Tuning a nanobody against a nuclear transport factor 2 family protein

The starting design is a 114-residue nanobody that sits against a mostly helical patch of its target, a nuclear transport factor 2 family protein from Rhodospirillales. All structures and binding outcomes here are computed rather than measured.

Target sequence: MQNQAADVAGVQACIRAYLDGLYKGDTDLLFKTAFHPDARMNAADVGGERIHWTMAEFEKVILERGSPEAAGYPRKERIVSIDFAGPDTANVKVEVLVGLRDFTDLLACIRIDGGWKIIAKTYCLTREFATKEDVLAAVA

Starting nanobody: DVQLQESGGGLVQAGGSLRLSCAASGSDSSFYNRGWWRQAPGKEREFVARIDSSGSTKLADSVKGRFTISIDSAENTLALQMNRLKPEDTAVYYCFAFDLGRYWGQGTQVTVSS

In silico complex, binder last:
Amino acid sequence: MQNQAADVAGVQACIRAYLDGLYKGDTDLLFKTAFHPDARMNAADVGGERIHWTMAEFEKVILERGSPEAAGYPRKERIVSIDFAGPDTANVKVEVLVGLRDFTDLLACIRIDGGWKIIAKTYCLTREFATKEDVLAAVA
Amino acid sequence: DVQLQESGGGLVQAGGSLRLSCAASGSDSSFYNRGWWRQAPGKEREFVARIDSSGSTKLADSVKGRFTISIDSAENTLALQMNRLKPEDTAVYYCFAFDLGRYWGQGTQVTVSS
């Protein structure tokens, strides 16, 4: 009996590249490994603003903001769920801390050319801390 | 109340070198990310190089091997060494810093003649 188990390891590798890329401010991990170049990033409201970004716009933000790791912020994330629609299609829910902000991401992923890529990020801000000290205390 | 001031721009022949500097004044901000962006006439501002507080650097592919970014910790100044300059490097170069907000200098013109 053939095991057609979903490629959980492949999706997890893509998401780890995404999470590492965010924490390290690593644009190669984010935009060459994790995201498909045609991906879009959307949020209804982050800080009073609707987000509708291309990957080029998001890359500019990462290049400006830099590395939460280098800035001394703690790391906190988890994959909440992976929901496969088929062998090449999954939705991944992720909780991630970036600097002062907690986000929940819904990441639409596709498998093309033998690798998994994020093709859409729809997300929301779930908590914002006032200071780095507040973040450090909350994560400890 | 941080102010960034660029210096070292000017006119240079292709193949030549320039060194840009950026001094920060104002509050005692500790920047986590510093860099250089440039804007040529009729083009969008584009990334050139960055350096973070760990000393990690990233350079745009178009300038790799020719440009070097550094921080002079004694003077707390950001520098961009630009070697083997080409006419396509002609642009206004902006100093940039980030700590919780974005800070931009007013820009310095670099013109590379053929």

Numbering runs sequentially along each chain and follows no antibody scheme. In the binder's CDR1, N33 hydrogen-bonds to the backbone of target L63 and E64 and rests on target G66, while Y32 touches target A71 and hydrogen-bonds to target K132. In CDR2, D52 lies against target A70, S53 hydrogen-bonds to that residue's backbone, and K58 makes a hydrogen bond to target T27 and a salt bridge with target D28.

CDR3 gathers around target E64: binder F96 and F98 press against it, F98 also meets target R65, and R102 supplies a salt bridge. From the framework, W37 covers target K60, L63 and E64, F47 touches target L63, and E44 pairs with the charge of target K60.

Each mutant adds one edit to the reference, the best design so far.

Q: Would dropping S53V from the panel mean missing a better binder?

A: No, predicted binding declines sharply. Valine lacks the hydroxyl that lets serine bond to the backbone of target A70, and the mutant has no reliable placement on the target. A branched, nonpolar group may fit poorly beside this backbone. The starting design remains the reference.

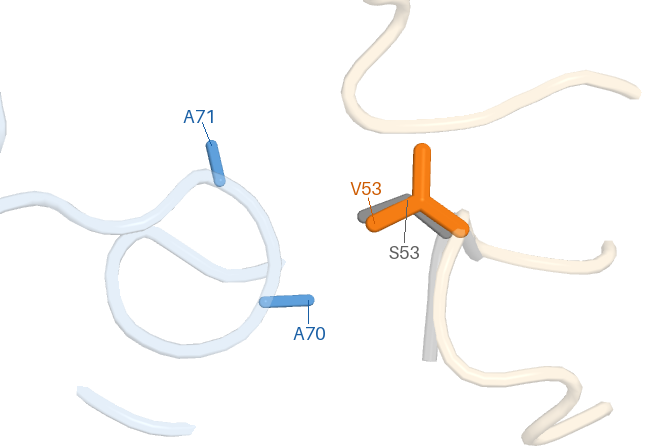
S53V beside target A70 and A71, with the old side chain in gray, the new one in orange and target residues in blue. The close-ups each come from a single predicted structure, whose polar contacts are dashed; some don't hold up in repeat predictions, and the text doesn't count them.

Q: What verdict describes the predicted binding consequence of R102K?

A: Improvement. Lysine keeps the salt bridge with target E64 and also lies against that residue, while binder Y32 gains a hydrogen bond to the backbone of target R65. The slimmer charged group may let the loops settle closer. This mutant becomes the reference.

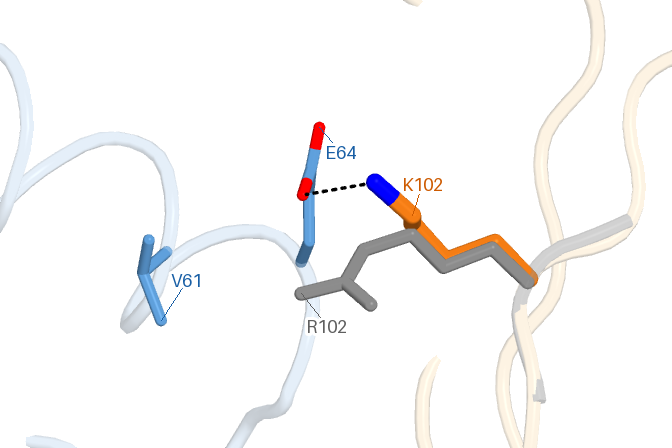
R102K with target V61 and E64.

Q: What is the verdict on F96Y?

A: Strongly detrimental, by prediction. Tyrosine keeps the ring contact with target E64 and adds a hydrogen bond to its backbone, but the nanobody shifts and its Y32 loses the bond to target R65. Making room for the hydroxyl seems to cost more than the new bond returns.

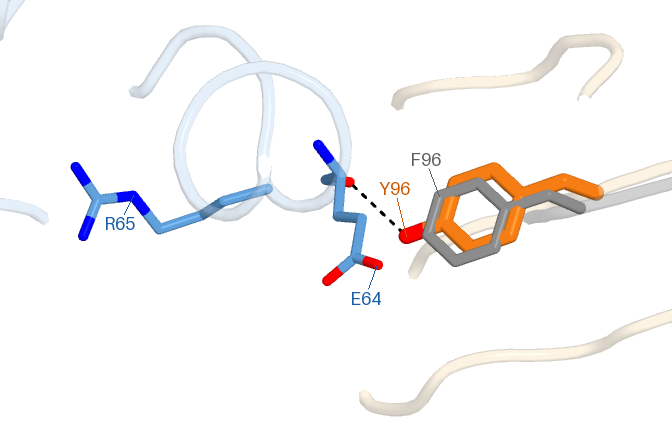
F96Y with target E64 and R65.

Q: May I ask whether N33Y is good or bad news for binding?

A: Bad news, with a large predicted loss. Asparagine bonds to the backbone of target L63 and E64, whereas tyrosine leaves the binding arrangement uncertain. Its ring is probably too bulky for so close an approach to the main chain.

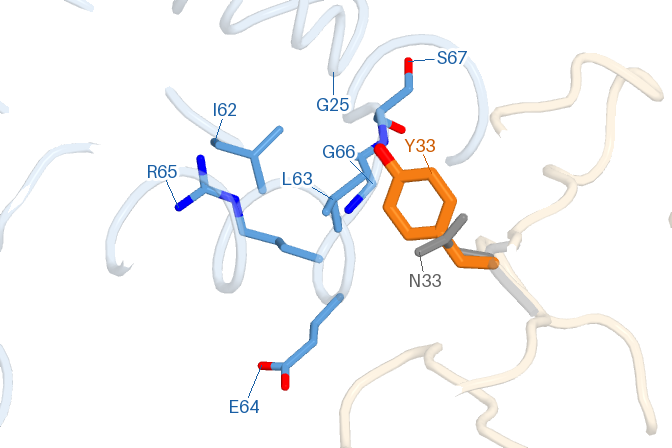
N33Y laid onto the earlier design's pose, near target G25 and I62 through S67.

Q: What consequence does N33Q have for binding?

A: Binding is predicted to become much weaker, and no dependable pose emerges. Glutamine retains the amide but carries it one carbon farther out, which suggests that the bonds to target L63 and E64 depend on reach as well as chemistry.

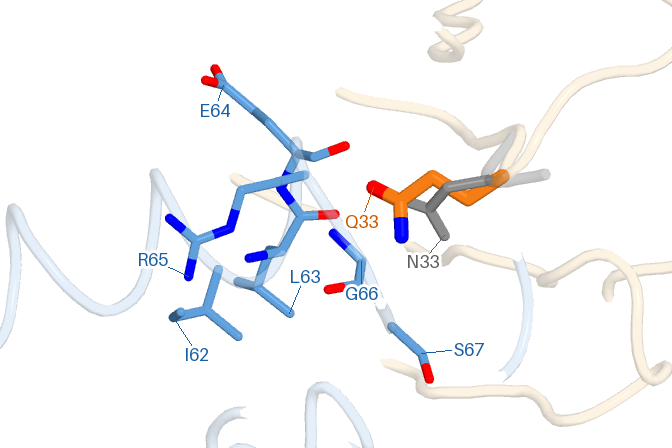
N33Q laid onto the earlier design's pose, near target I62 through S67.

Q: If I leave S53K out, do I miss a better binder?

A: No, modelled binding declines. Lysine gives up the backbone bond to target A70 and only grazes that residue, and binder Y32 loses its bond to target R65. A long, charged chain here may disturb the neighbouring CDR1.

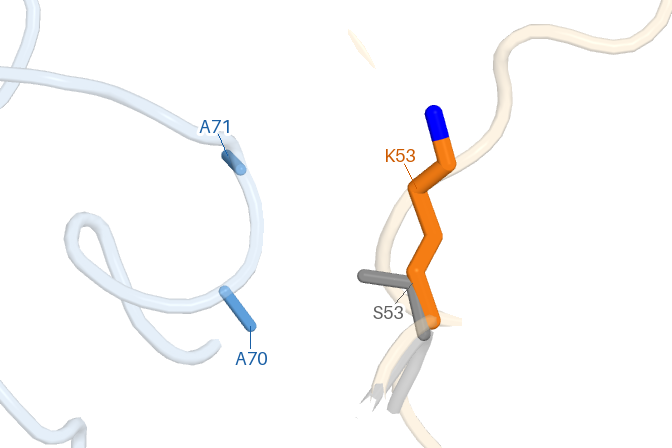
S53K with target A70 and A71.

Q: What is F96K expected to do to binding?

A: Decline, and steeply. A positive charge near target E64 looks attractive, yet with lysine replacing the ring the nanobody cannot be placed with confidence. The flat packing surface appears to matter more than another charge.

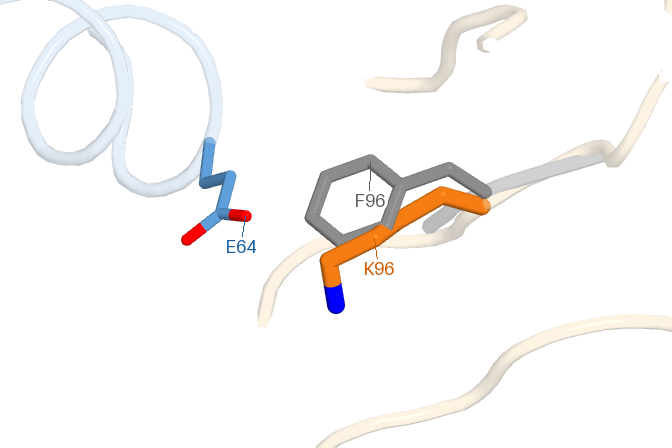
F96K laid onto the earlier design's pose, beside target E64.

Q: And the verdict on F96L?

A: Highly detrimental to computed binding, with no trustworthy pose. Leucine is hydrophobic too, but smaller and not flat, so greasiness alone seems unable to replace the phenyl ring against target E64.

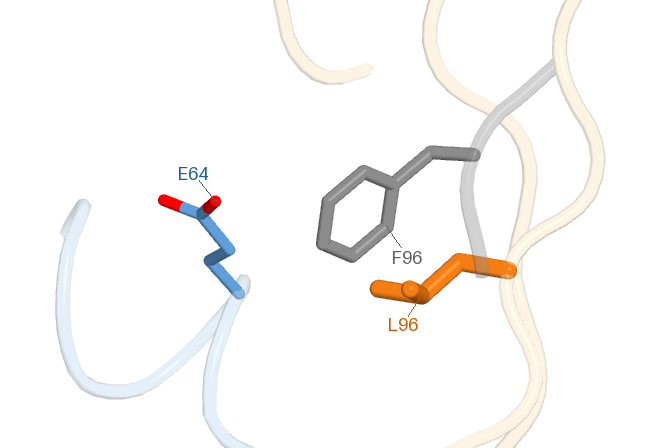
F96L beside target E64.

Q: Would you mind saying whether S53N is good or bad news?

A: Good news: predicted binding improves. Asparagine loses serine's backbone bond and only brushes target A70, so the contacts do not explain the gain. Taken with valine and lysine, the result suggests a preference for a compact, uncharged polar group. The reference now carries R102K and S53N.

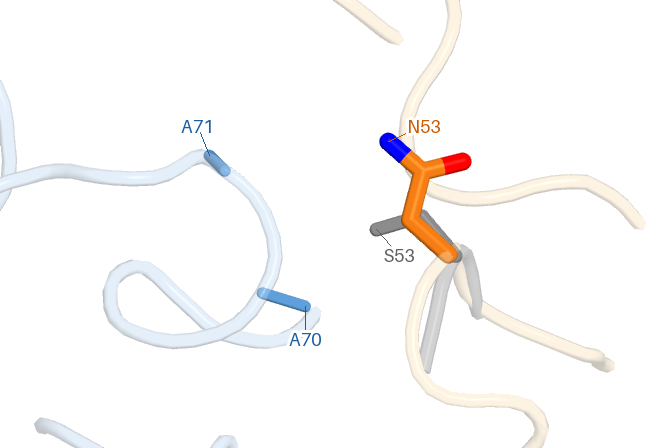
S53N with target A70 and A71.

Q: What effect does N33S have on binding?

A: Binding is expected to weaken greatly, and the pose becomes uncertain. Serine can form hydrogen bonds, but it is probably too short to stand in for asparagine at the backbone of target L63 and E64. Going smaller at this position fares poorly, as does going larger.

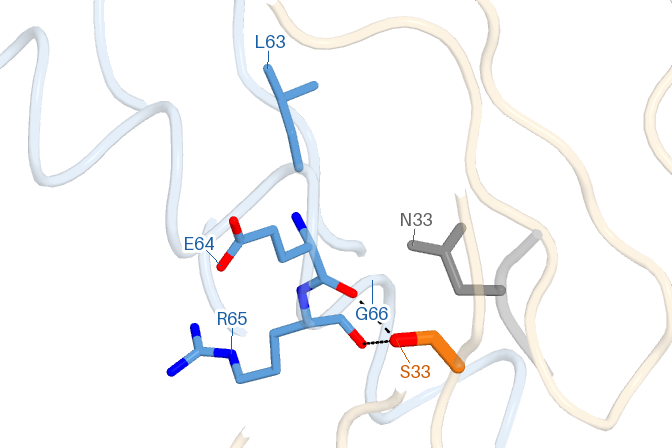
N33S with target L63, E64, R65 and G66.

Q: Would setting D52Y aside cost us a better binder?

A: No, predicted binding falls a long way. Aspartate rests against target A70, while the tyrosine mutant finds no convincing placement. The ring may crowd the site, though this edit cannot separate added bulk from lost charge.

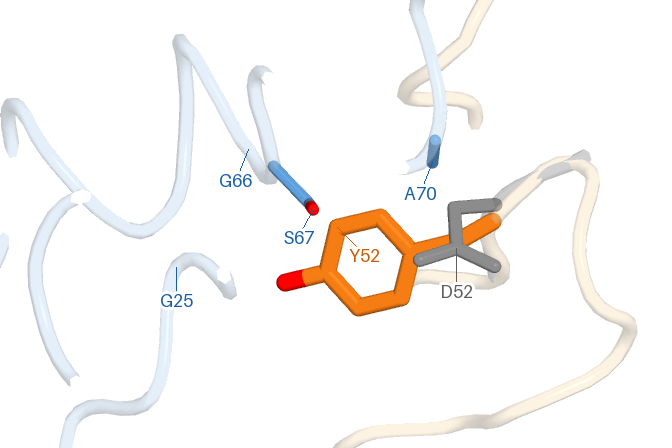
D52Y laid onto the earlier design's pose, near target G25, G66, S67 and A70.

Q: Which verdict sums up the modelled effect of Y32F on binding?

A: Decline, a large one. In the reference, tyrosine lies against target R65 and A71 and bonds to the R65 backbone. Phenylalanine keeps only the A71 contact, and binder K102 loses its packing against target E64. Since only a hydroxyl is removed, that group probably anchors the ring and helps seat the nanobody.

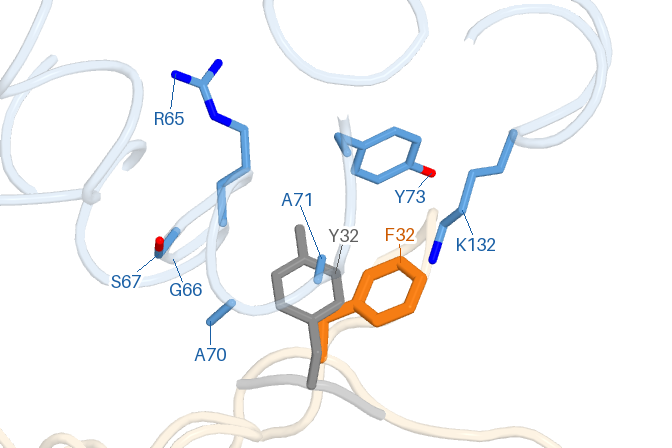
Y32F with target R65, G66, S67, A70, A71, Y73 and K132.

Q: What verdict does Y32R receive?

A: Severely detrimental, as computed. No clear pose emerges to replace tyrosine's contacts with target R65 and A71. Arginine can donate hydrogen bonds, but its flexible chain is likely a poor substitute for a rigid ring tipped with a hydroxyl.

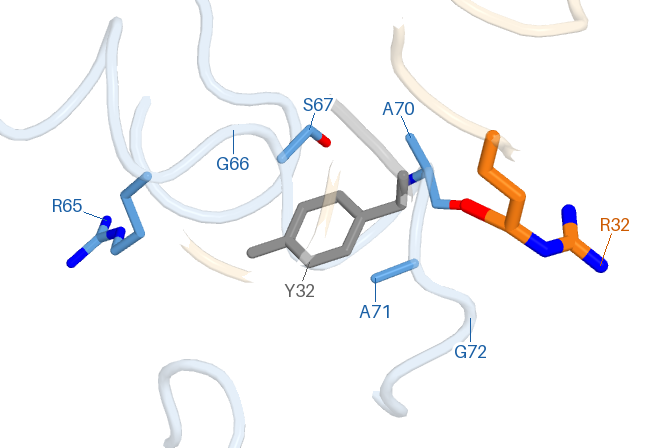
Y32R with target R65 through S67 and A70 through G72.

Q: May I ask what kind of news F96R brings?

A: Bad news: predicted binding is far weaker, and the placement is unreliable. Arginine offers target E64 both a flat end group and a complementary charge, yet like lysine it apparently cannot do the work of the nonpolar ring.

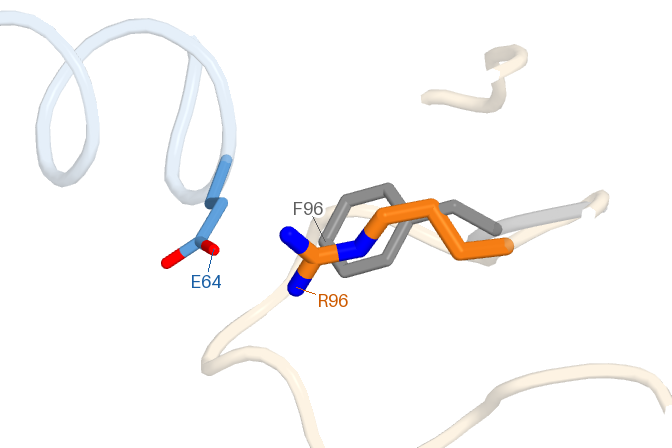
F96R laid onto the earlier design's pose, beside target E64.

Q: What does F98Q do to binding?

A: Modelled binding becomes much weaker. Glutamine still touches target R65 but loses the ring's contact with target E64. Binder Y32 also loses its bond to target R65, and binder N33 comes away from target G66. Binder N53 gains a backbone bond to target A70, which evidently does not make up for the looser centre.

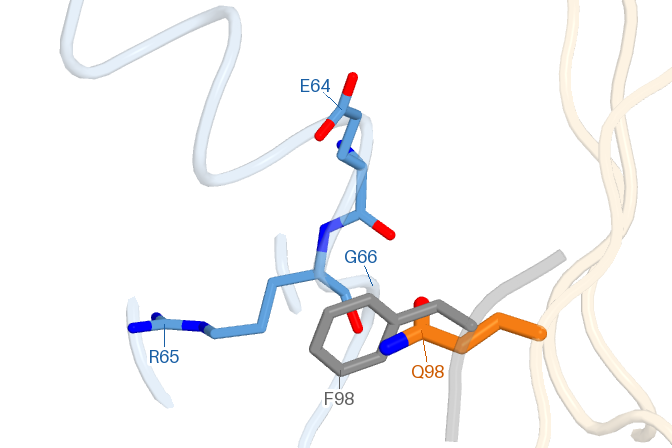
F98Q with target E64, R65 and G66.

Q: Would a panel without K102G be missing a better binder?

A: No, computed binding drops heavily, with no well-defined pose. Glycine removes the side chain that both lies against target E64 and pairs with its charge. It may also make CDR3 more flexible.

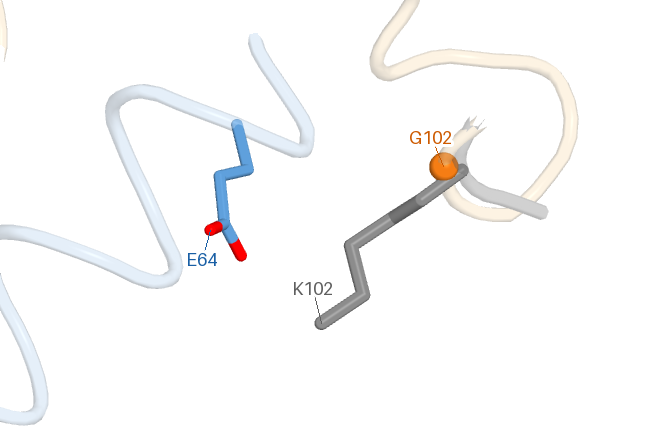
K102G laid onto the earlier design's pose, beside target E64.

Q: What is the predicted result of F96N for binding?

A: Decline, by a wide margin. Asparagine scarcely reaches target E64, binder K102 loses its salt bridge, and binder Y32 loses its bond to target R65. New contacts appear: binder R50 meets target L63, binder W104 meets target E64, and binder N53 bonds to the backbone of target A70. They do not compensate, which suggests that the phenyl ring helps hold its neighbours in place.

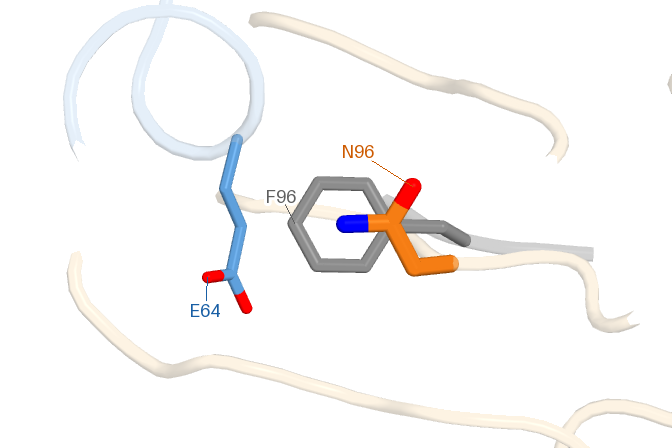
F96N beside target E64.

The best design overall carries R102K and S53N. It is predicted to bind far better than the starting nanobody, and its interface is modelled with confidence.

Final nanobody: DVQLQESGGGLVQAGGSLRLSCAASGSDSSFYNRGWWRQAPGKEREFVARIDNSGSTKLADSVKGRFTISIDSAENTLALQMNRLKPEDTAVYYCFAFDLGKYWGQGTQVTVSS

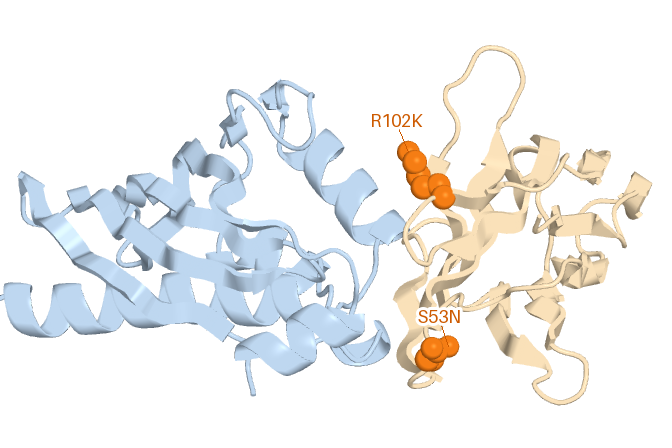
The whole final complex, with the target in pale blue, the binder in pale orange and the side chains changed by R102K and S53N as orange spheres.

For this target, the predictions favor a binder that surrounds target E64 and hydrogen-bonds to the backbone of target L63 through R65. In CDR3, that means phenylalanine at 96 and 98 for packing and a positive charge at 102, where lysine does better than arginine. In CDR1, it means asparagine at 33 and tyrosine, with its hydroxyl, at 32. Near target A70, the predictions prefer aspartate to tyrosine at binder position 52 and a compact, neutral polar residue at 53, with asparagine the best of those tried. Binder W37, E44, F47 and K58 supply further packing and salt bridges, though no mutant tests them.

The predictions argue against resizing binder N33, putting valine or lysine at 53, stripping the side chain from 102, or trading the interface rings for charged, amide or aliphatic groups. They also give reason to judge a new hydrogen bond by what happens around it, since a mutant can gain one, lose established contacts and fare much worse.